# Mutating a nanobody against SutR

The target was the HTH-type transcriptional regulator SutR from Comamonadaceae.

Target sequence: MNAFVEDFGVAVRQLREAHGWSQEQLAERSDLNRSYVGEVERGRVIPSIVTAHKLATALEINIVHLLSRCEQLGQSRLARRINLAAIAC

Starting nanobody, numbered sequentially along the chain: QVQLQESGGGLVQPGGSLRLSCAASGFTVSDFLMGWFRQAPGKEREFVAASIWKYGSTNYADSVKGRFTISTDNAKNTVYLQMNSLNSGDTAVYYCAAFDLDSSEPGGRYGYAYWGQGTQVTVSS

Structure prediction before any mutation:
Amino acid sequence: MNAFVEDFGVAVRQLREAHGWSQEQLAERSDLNRSYVGEVERGRVIPSIVTAHKLATALEINIVHLLSRCEQLGQSRLARRINLAAIAC
Amino acid sequence: QVQLQESGGGLVQPGGSLRLSCAASGFTVSDFLMGWFRQAPGKEREFVAASIWKYGSTNYADSVKGRFTISTDNAKNTVYLQMNSLNSGDTAVYYCAAFDLDSSEPGGRYGYAYWGQGTQVTVSS
């Protein structure tokens, strides 16, 4: 599965948990299936742009900010990987 | 440098009220998701309330809904938690936290990167 999709799932989960919501509550707020929200958070599905916008709206943030968090998570993941490679050499 | 400083904790009788304050520096509270959490002895830190003033929304844990109110004073860069009708189940250390929308660094619990020192609230019978 694409690492960006996994980072998107982590960003959604972090924001949901920061709001104190269950996956069921986020699903209700975003008009999505609860099982699907779970799969998005685990990086098991690739959401459409429309779905990503629904999630951002439900999480009460701008879609640009949600995607910026995805990229920042990816940059942090890459930095950790480079650091581990330096140790292993 | 982001800093959060809680105040307003103390000892209160059941049914009483307290207002907690969280003074912030190094960022503008209206742009962050601001949260309140609590941790009772021997228990895990749990969500209490959160708001983002920019989007005008709030959320509360079911156990405090209707009794607690989160609010923001942007002029003082301060977030408040008004706690009414307190009971012994509300006894805990209360923490203010800030979620930086532009940061991807692994934060503490719930993704919040910045945490205050905590303020003790004790409801004695």
């Amino acid at each position: 599965m694409n690492a960006f999709v996994e980072d998107f799932g982590v960003a959604v989960r972090q924001l949901r948990e920061a709001h104190g919501w269950s996956q069921e509550q986020l699903a209700e707020r975003s008009d999505l299936n609860r099982s699907y929200v779970g799969e998005v958070e685990r990086g098991r599905v690739i959401p459409s742009i429309v779905t990503a916008h629904k999630l951002a709206t439900a999480l009460e943030i701008n879609i640009v900010h949600l995607l910026s968090r995805c990229e920042q998570l990816g940059q942090s993941r890459l930095a950790r990987r480079i650091n581990l490679a330096a140790i292993a050499c | 440098q982001v800093q959060l400083q809680e105040s307003g904790g103390g000892l209160v009788q059941p049914g009483g009220s307290l207002r907690l304050s969280c003074a912030a520096s190094g960022f503008t509270v209206s742009d962050f998701l601001m949260g309140w959490f609590r941790q009772a002895p021997g228990k895990e830190r749990e969500f209490v309330a959160a708001s983002i003033w920019k989007y005008g929304s709030t959320n509360y844990a079911d156990s405090v809904k209707g009794r607690f109110t989160i609010s923001t004073d942007n002029a003082k860069n301060t977030v408040y938690l008004q706690m009414n009708s307190l009971n012994s189940g509300d006894t805990a250390v209360y923490y203010c936290a800030a979620f930086d929308l532009d940061s991807s660094e692994p934060g503490g619990r719930y993704g919040y990167a910045y945490w205050g020192q905590g303020t003790q609230v004790t409801v004695s019978s």

All structures and binding changes described here were computed by modelling each variant with the target, and none was measured.

## The CDR2 and CDR3 loops

The first design mutated the nanobody's serine 57 to tyrosine in CDR2 and leucine 101 to arginine in CDR3, which was predicted to be harmful. Neither it nor the starting nanobody could be placed reliably on SutR, so contacts offered no explanation. The starting sequence remained the template, the best design so far and the basis for the next.

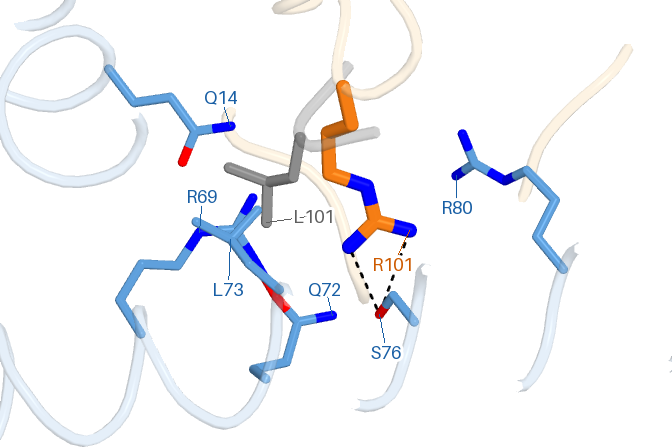
Leucine 101 to arginine near SutR's Arg69, Gln72 and Leu73, with the template laid onto the new pose, the old side chain gray, the new one orange and target residues blue. Here and below, any dashes link polar atoms that lie close in one sampled model; the text follows the consensus of the predictions, so the two can differ.

Changing serine 57 to glycine and serine 103 to alanine was also predicted to do harm. Both mutations removed a hydroxyl group, but without a dependable pose, neither could be tied to a lost interaction.

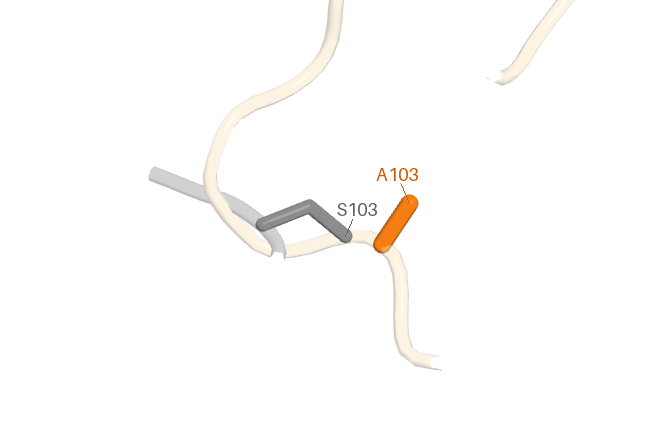
Serine 103 to alanine, with the template laid onto the new pose and no target residue close enough to draw.

The next design took serine 57 to histidine and serine 103 to threonine. The prediction was harmful, and the binding position stayed uncertain. Since Ser57 had never been mutated alone, its share of these losses was unknown.

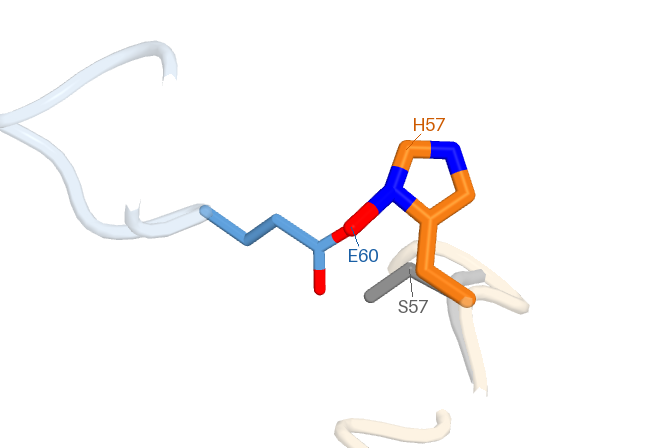
Serine 57 to histidine, shown with SutR's Glu60.

Within CDR3, serine 104 to asparagine combined with glycine 111 to histidine was predicted to be harmful. The larger polar side chains brought no credible docking arrangement.

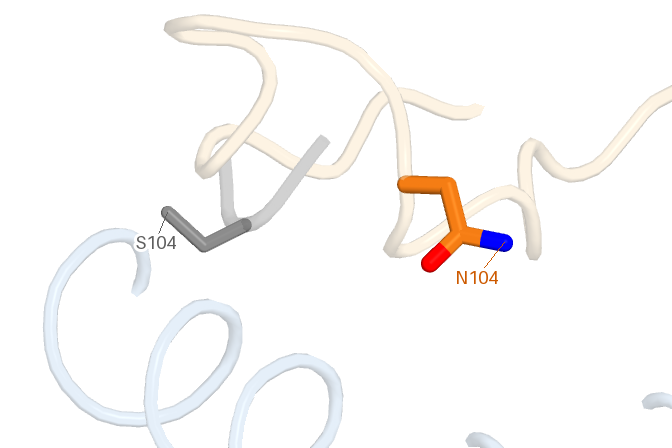
Serine 104 to asparagine, with the template laid onto the new pose and no target residue within drawing range.

For phenylalanine 99 to tyrosine with glycine 111 to glutamine, the model predicted a harmful effect. Each added a group capable of hydrogen bonding, but the complex was too uncertain to identify partners.

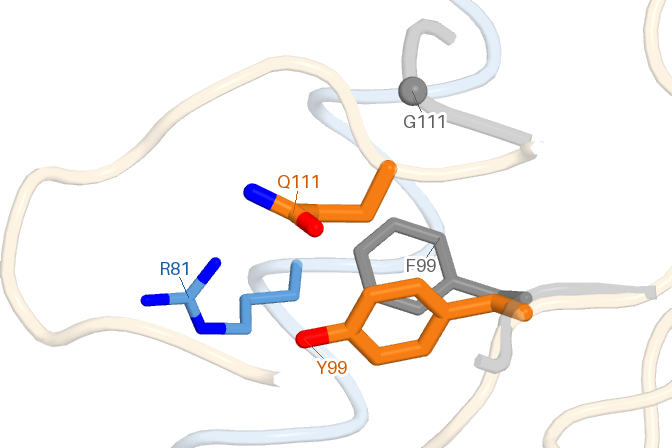
Phenylalanine 99 to tyrosine and glycine 111 to glutamine beside SutR's Arg81, with the template laid onto the new pose.

Serine 104 to tyrosine, made alone, was predicted to be harmful. Here the loss belonged to one mutation, although the unresolved pose left its cause open.

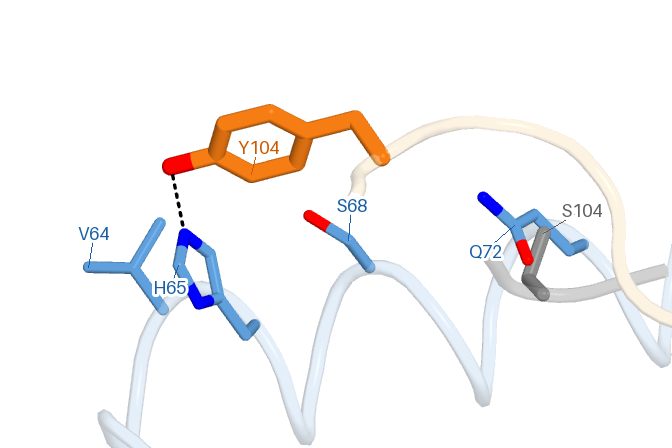
Serine 104 to tyrosine near SutR's Val64, His65, Ser68 and Gln72, with the template laid onto the new pose.

Pairing tyrosine 55 to arginine in CDR2 with glycine 111 to serine came out as harmful in the prediction. Again there were no trustworthy contacts to compare, and the template was unchanged.

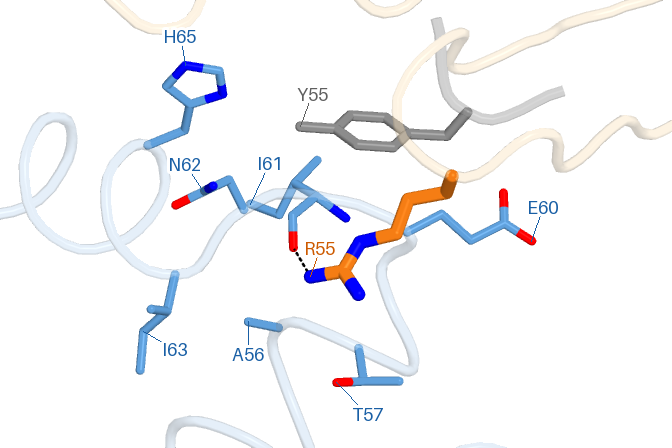
Tyrosine 55 to arginine, shown with SutR residues including Thr57, Glu60, Ile61 and His65.

## CDR2 position 52 and the start of CDR3

Isoleucine 52 to asparagine, in CDR2, was predicted to be very helpful. The nanobody now had a well-defined pose, with Asn52 resting against SutR's Glu60 and hydrogen bonding to it. An asparagine amide can donate a hydrogen bond to a carboxylate, which isoleucine's hydrocarbon side chain cannot, so the new bond plausibly anchored the loop. This design became the template.

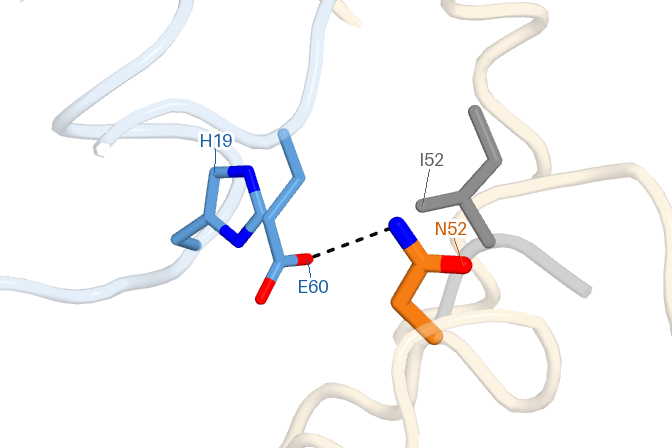
Isoleucine 52 to asparagine, with SutR's His19 and Glu60.

In CDR3, phenylalanine 99 to leucine together with leucine 101 to tryptophan was predicted to be helpful. Phe99 had lain against the target's Leu15, Ala18 and Arg69, whereas Leu99 kept only Leu15. Position 101 traded contact with Glu60 for packing against Leu15 and Ile61, a hydrophobic patch that probably suited the broad tryptophan ring better than a charged neighbour would.

The loop's other contacts shifted too. The backbones of Asp100, Ser104 and Gly108 gained hydrogen bonds to SutR's Arg69, Gln72 and Gln14, respectively, while Ser104 left Ser68 and the Glu105 backbone released Arg69. Neither mutation could be credited separately, and both entered the template.

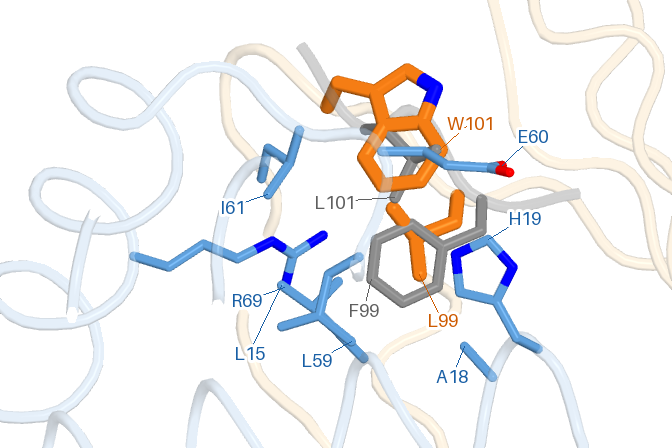
Phenylalanine 99 to leucine and leucine 101 to tryptophan among SutR residues including Leu15, Ala18, Ile61 and Arg69.

## The loops facing SutR's Glu60 and Gln14

The model judged tyrosine 55 to asparagine very harmful. Asn55 still touched the target's Glu60, as the tyrosine had, but a salt bridge between the nanobody's Arg109 and SutR's Glu17 disappeared. The larger side chain may have helped hold the whole nanobody in position. Asparagine beside Glu60 was therefore no general recipe, since its predicted value depended on where it sat in the loop.

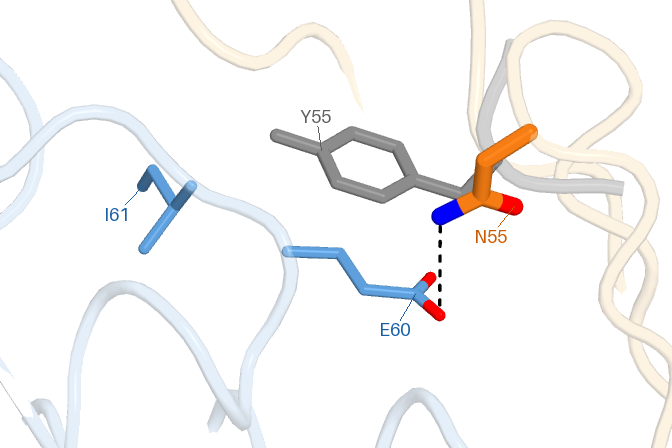
Tyrosine 55 to asparagine, next to SutR's Glu60 and Ile61.

Mutating both tyrosine 110 and glycine 111 to asparagine in CDR3 was predicted to be harmful. Tyr110 had packed against the target's Glu17, while Asn110 only grazed Ala18. Gly111 had just brushed Gln14 and Arg69, whereas Asn111 pressed against Gln14 and hydrogen bonded to its backbone.

That gain apparently did not offset the losses elsewhere. The nanobody's Leu99 left Leu15, its Gly108 backbone lost the bond to Gln14, and its Arg109 lost the salt bridge to Glu17. The design was set aside.

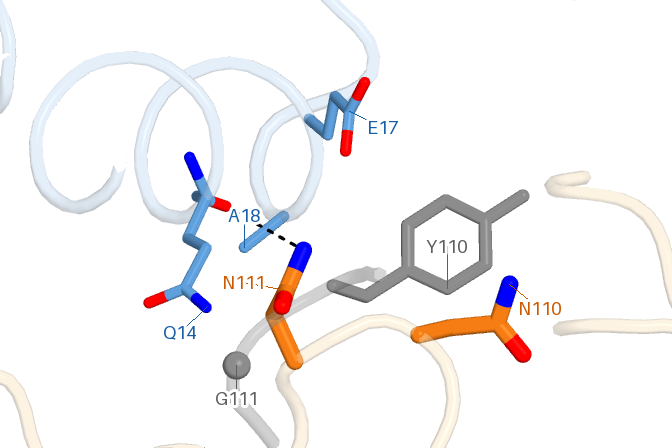
Tyrosine 110 and glycine 111, each to asparagine, with SutR's Gln14, Glu17 and Ala18.

A very harmful effect was predicted for tyrosine 55 to glycine with glycine 107 to aspartate. In the template, Tyr55 rested on SutR's Glu60 and Gly107 lightly touched Gln14, but the variant no longer docked convincingly. The result fitted a need for bulk at position 55, though the new charge in CDR3 could also have been responsible.

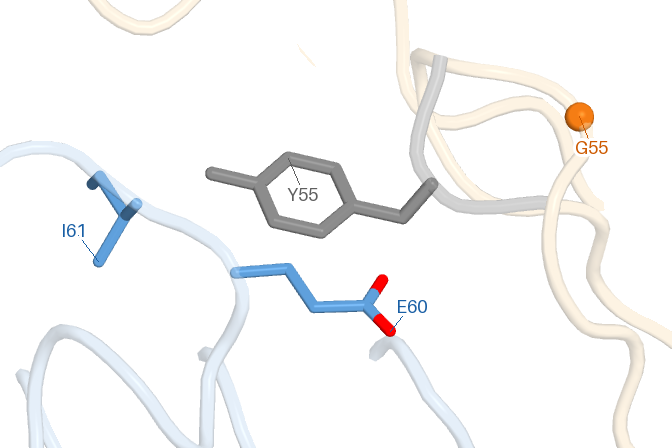
Tyrosine 55 to glycine near SutR's Glu60 and Ile61, with the variant laid onto the template's pose.

Tryptophan 53 to serine, in CDR2, was predicted to be harmless, leaving modelled binding about the same. Neither side chain made a persistent contact with SutR, which probably explained why so large a ring could be removed. With no gain on offer, the template kept Trp53.

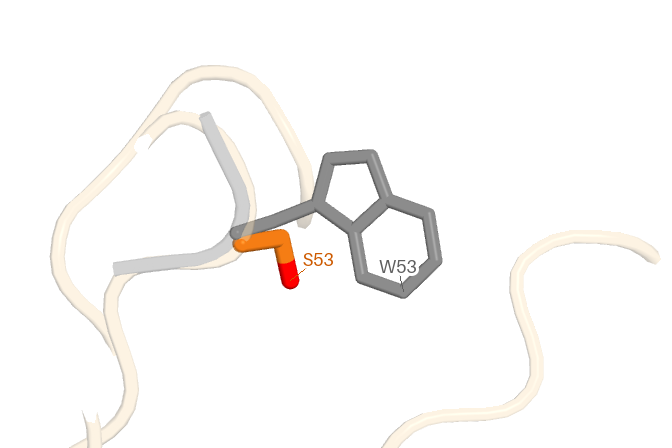
Tryptophan 53 to serine, with no target residue near enough to show.

## Around SutR's Glu60, His65 and Arg69

Combining tyrosine 55 to arginine with aspartate 102 to serine in CDR3 was predicted to be helpful. Arg55 lay against the target's Glu60 as tyrosine had. Its length and positive charge may have suited that acidic neighbour, although no salt bridge was seen. Ser102 stayed against SutR's His65 but lacked the hydrogen bond Asp102 had made there.

Next door, Trp101 gained a backbone hydrogen bond to His65 and packing against Glu60, while the Ser104 backbone lost its bond to Gln72. The smaller serine perhaps let the loop settle differently, but the two mutations' contributions could not be separated. Both were carried into the template. Arg55 had earlier belonged to a design predicted to be harmful, with a different partner mutation and without Asn52, a reminder that such outcomes describe a mutation in its context.

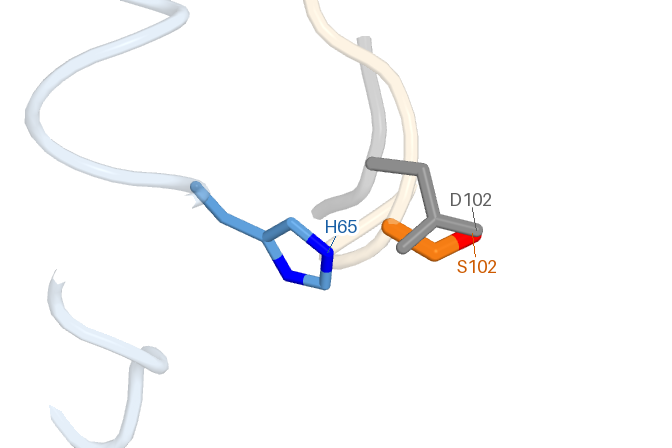
Aspartate 102 to serine, beside SutR's His65.

Reverting arginine 55 to tyrosine while mutating glycine 111 to asparagine was predicted to be very harmful. Position 55 kept its contact with SutR's Glu60. Where Gly111 had only skimmed the target, Asn111 packed against Gln14 and hydrogen bonded to Arg69. However, the nanobody's Leu99 and Asp100 both lost their hold on Arg69, and the Trp101 backbone lost its bond to His65. The template stood.

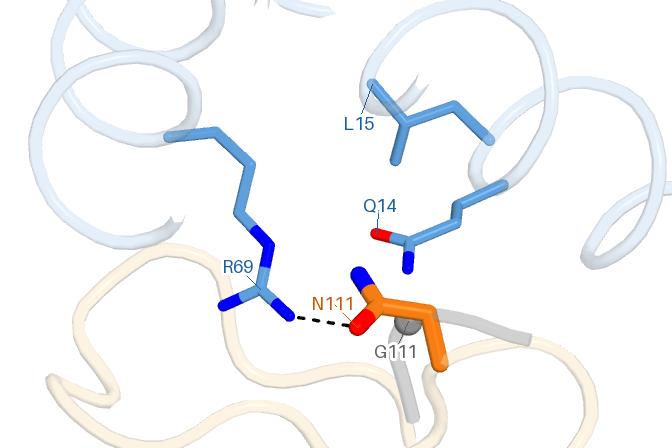
Glycine 111 to asparagine in the double mutant, with SutR's Gln14, Leu15 and Arg69.

On its own, glycine 111 to asparagine was likewise predicted to be very harmful. Asn111 again leaned on the target's Gln14, and Leu99 again lost its packing against Arg69. This mutation was thus enough to cause a large predicted loss, so the preceding design said little about Arg55 versus Tyr55. Every design that replaced Gly111 had fared worse, suggesting that a side chain there crowded the loop or disturbed a backbone shape favored by glycine.

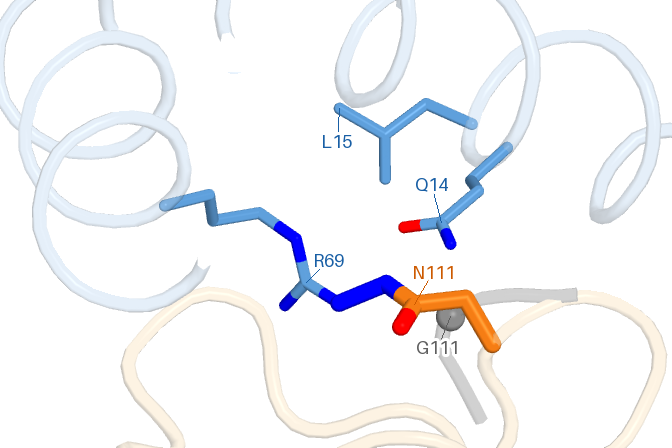
Glycine 111 to asparagine alone, with SutR's Gln14, Leu15 and Arg69.

## What SutR wants from a binder

The best design overall carried Asn52, Arg55, Leu99, Trp101 and Ser102. Its predicted binding was far better than that of the starting nanobody, and its interface was modelled with confidence.

Final nanobody: QVQLQESGGGLVQPGGSLRLSCAASGFTVSDFLMGWFRQAPGKEREFVAASNWKRGSTNYADSVKGRFTISTDNAKNTVYLQMNSLNSGDTAVYYCAALDWSSSEPGGRYGYAYWGQGTQVTVSS

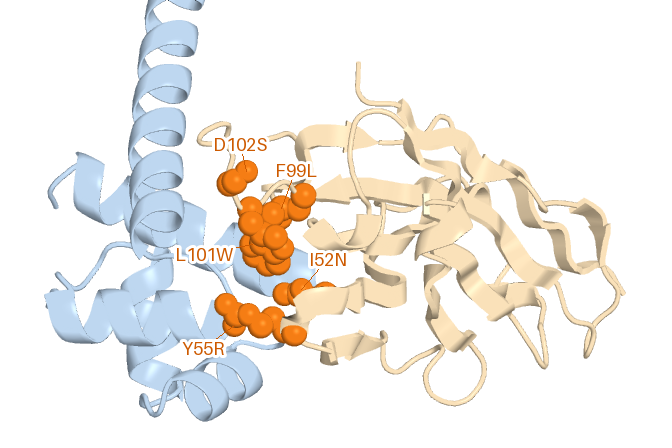
The final complex, with SutR pale blue, the nanobody pale orange and the side chains that differ from the start as orange spheres.

The predictions favored polar CDR2 side chains around SutR's Glu60. Asn52 had the clearest support as a hydrogen bond donor, with Ser57 bonding to the same residue and a large side chain, arginine or tyrosine, packing from position 55. Nearby, the nanobody's Asn59 bonded to the backbone of the target's His19 and Gly20 and rested on Trp21. Hydrophobic Leu33 in CDR1 covered the target's Ala18 and His19, and framework Phe47 lay against His19 and Gly20.

In CDR3, the models favored the hydrophobic pair of Leu99, against SutR's Leu15 and Arg69, and Trp101, against its Glu60 and Ile61. A small Ser102 fitted beside the target's His65, while the backbones of Asp100 and Trp101 bonded to Arg69 and His65, respectively. Further along the loop, Ser104 met SutR's Ser68, Pro106 its Gln72 and Leu73, Tyr110 its Glu17, and Tyr112 its Ala18.

The predictions argued against returning to isoleucine at nanobody position 52, shrinking position 55, or replacing Gly111, where asparagine's new contacts came at the expense of established ones.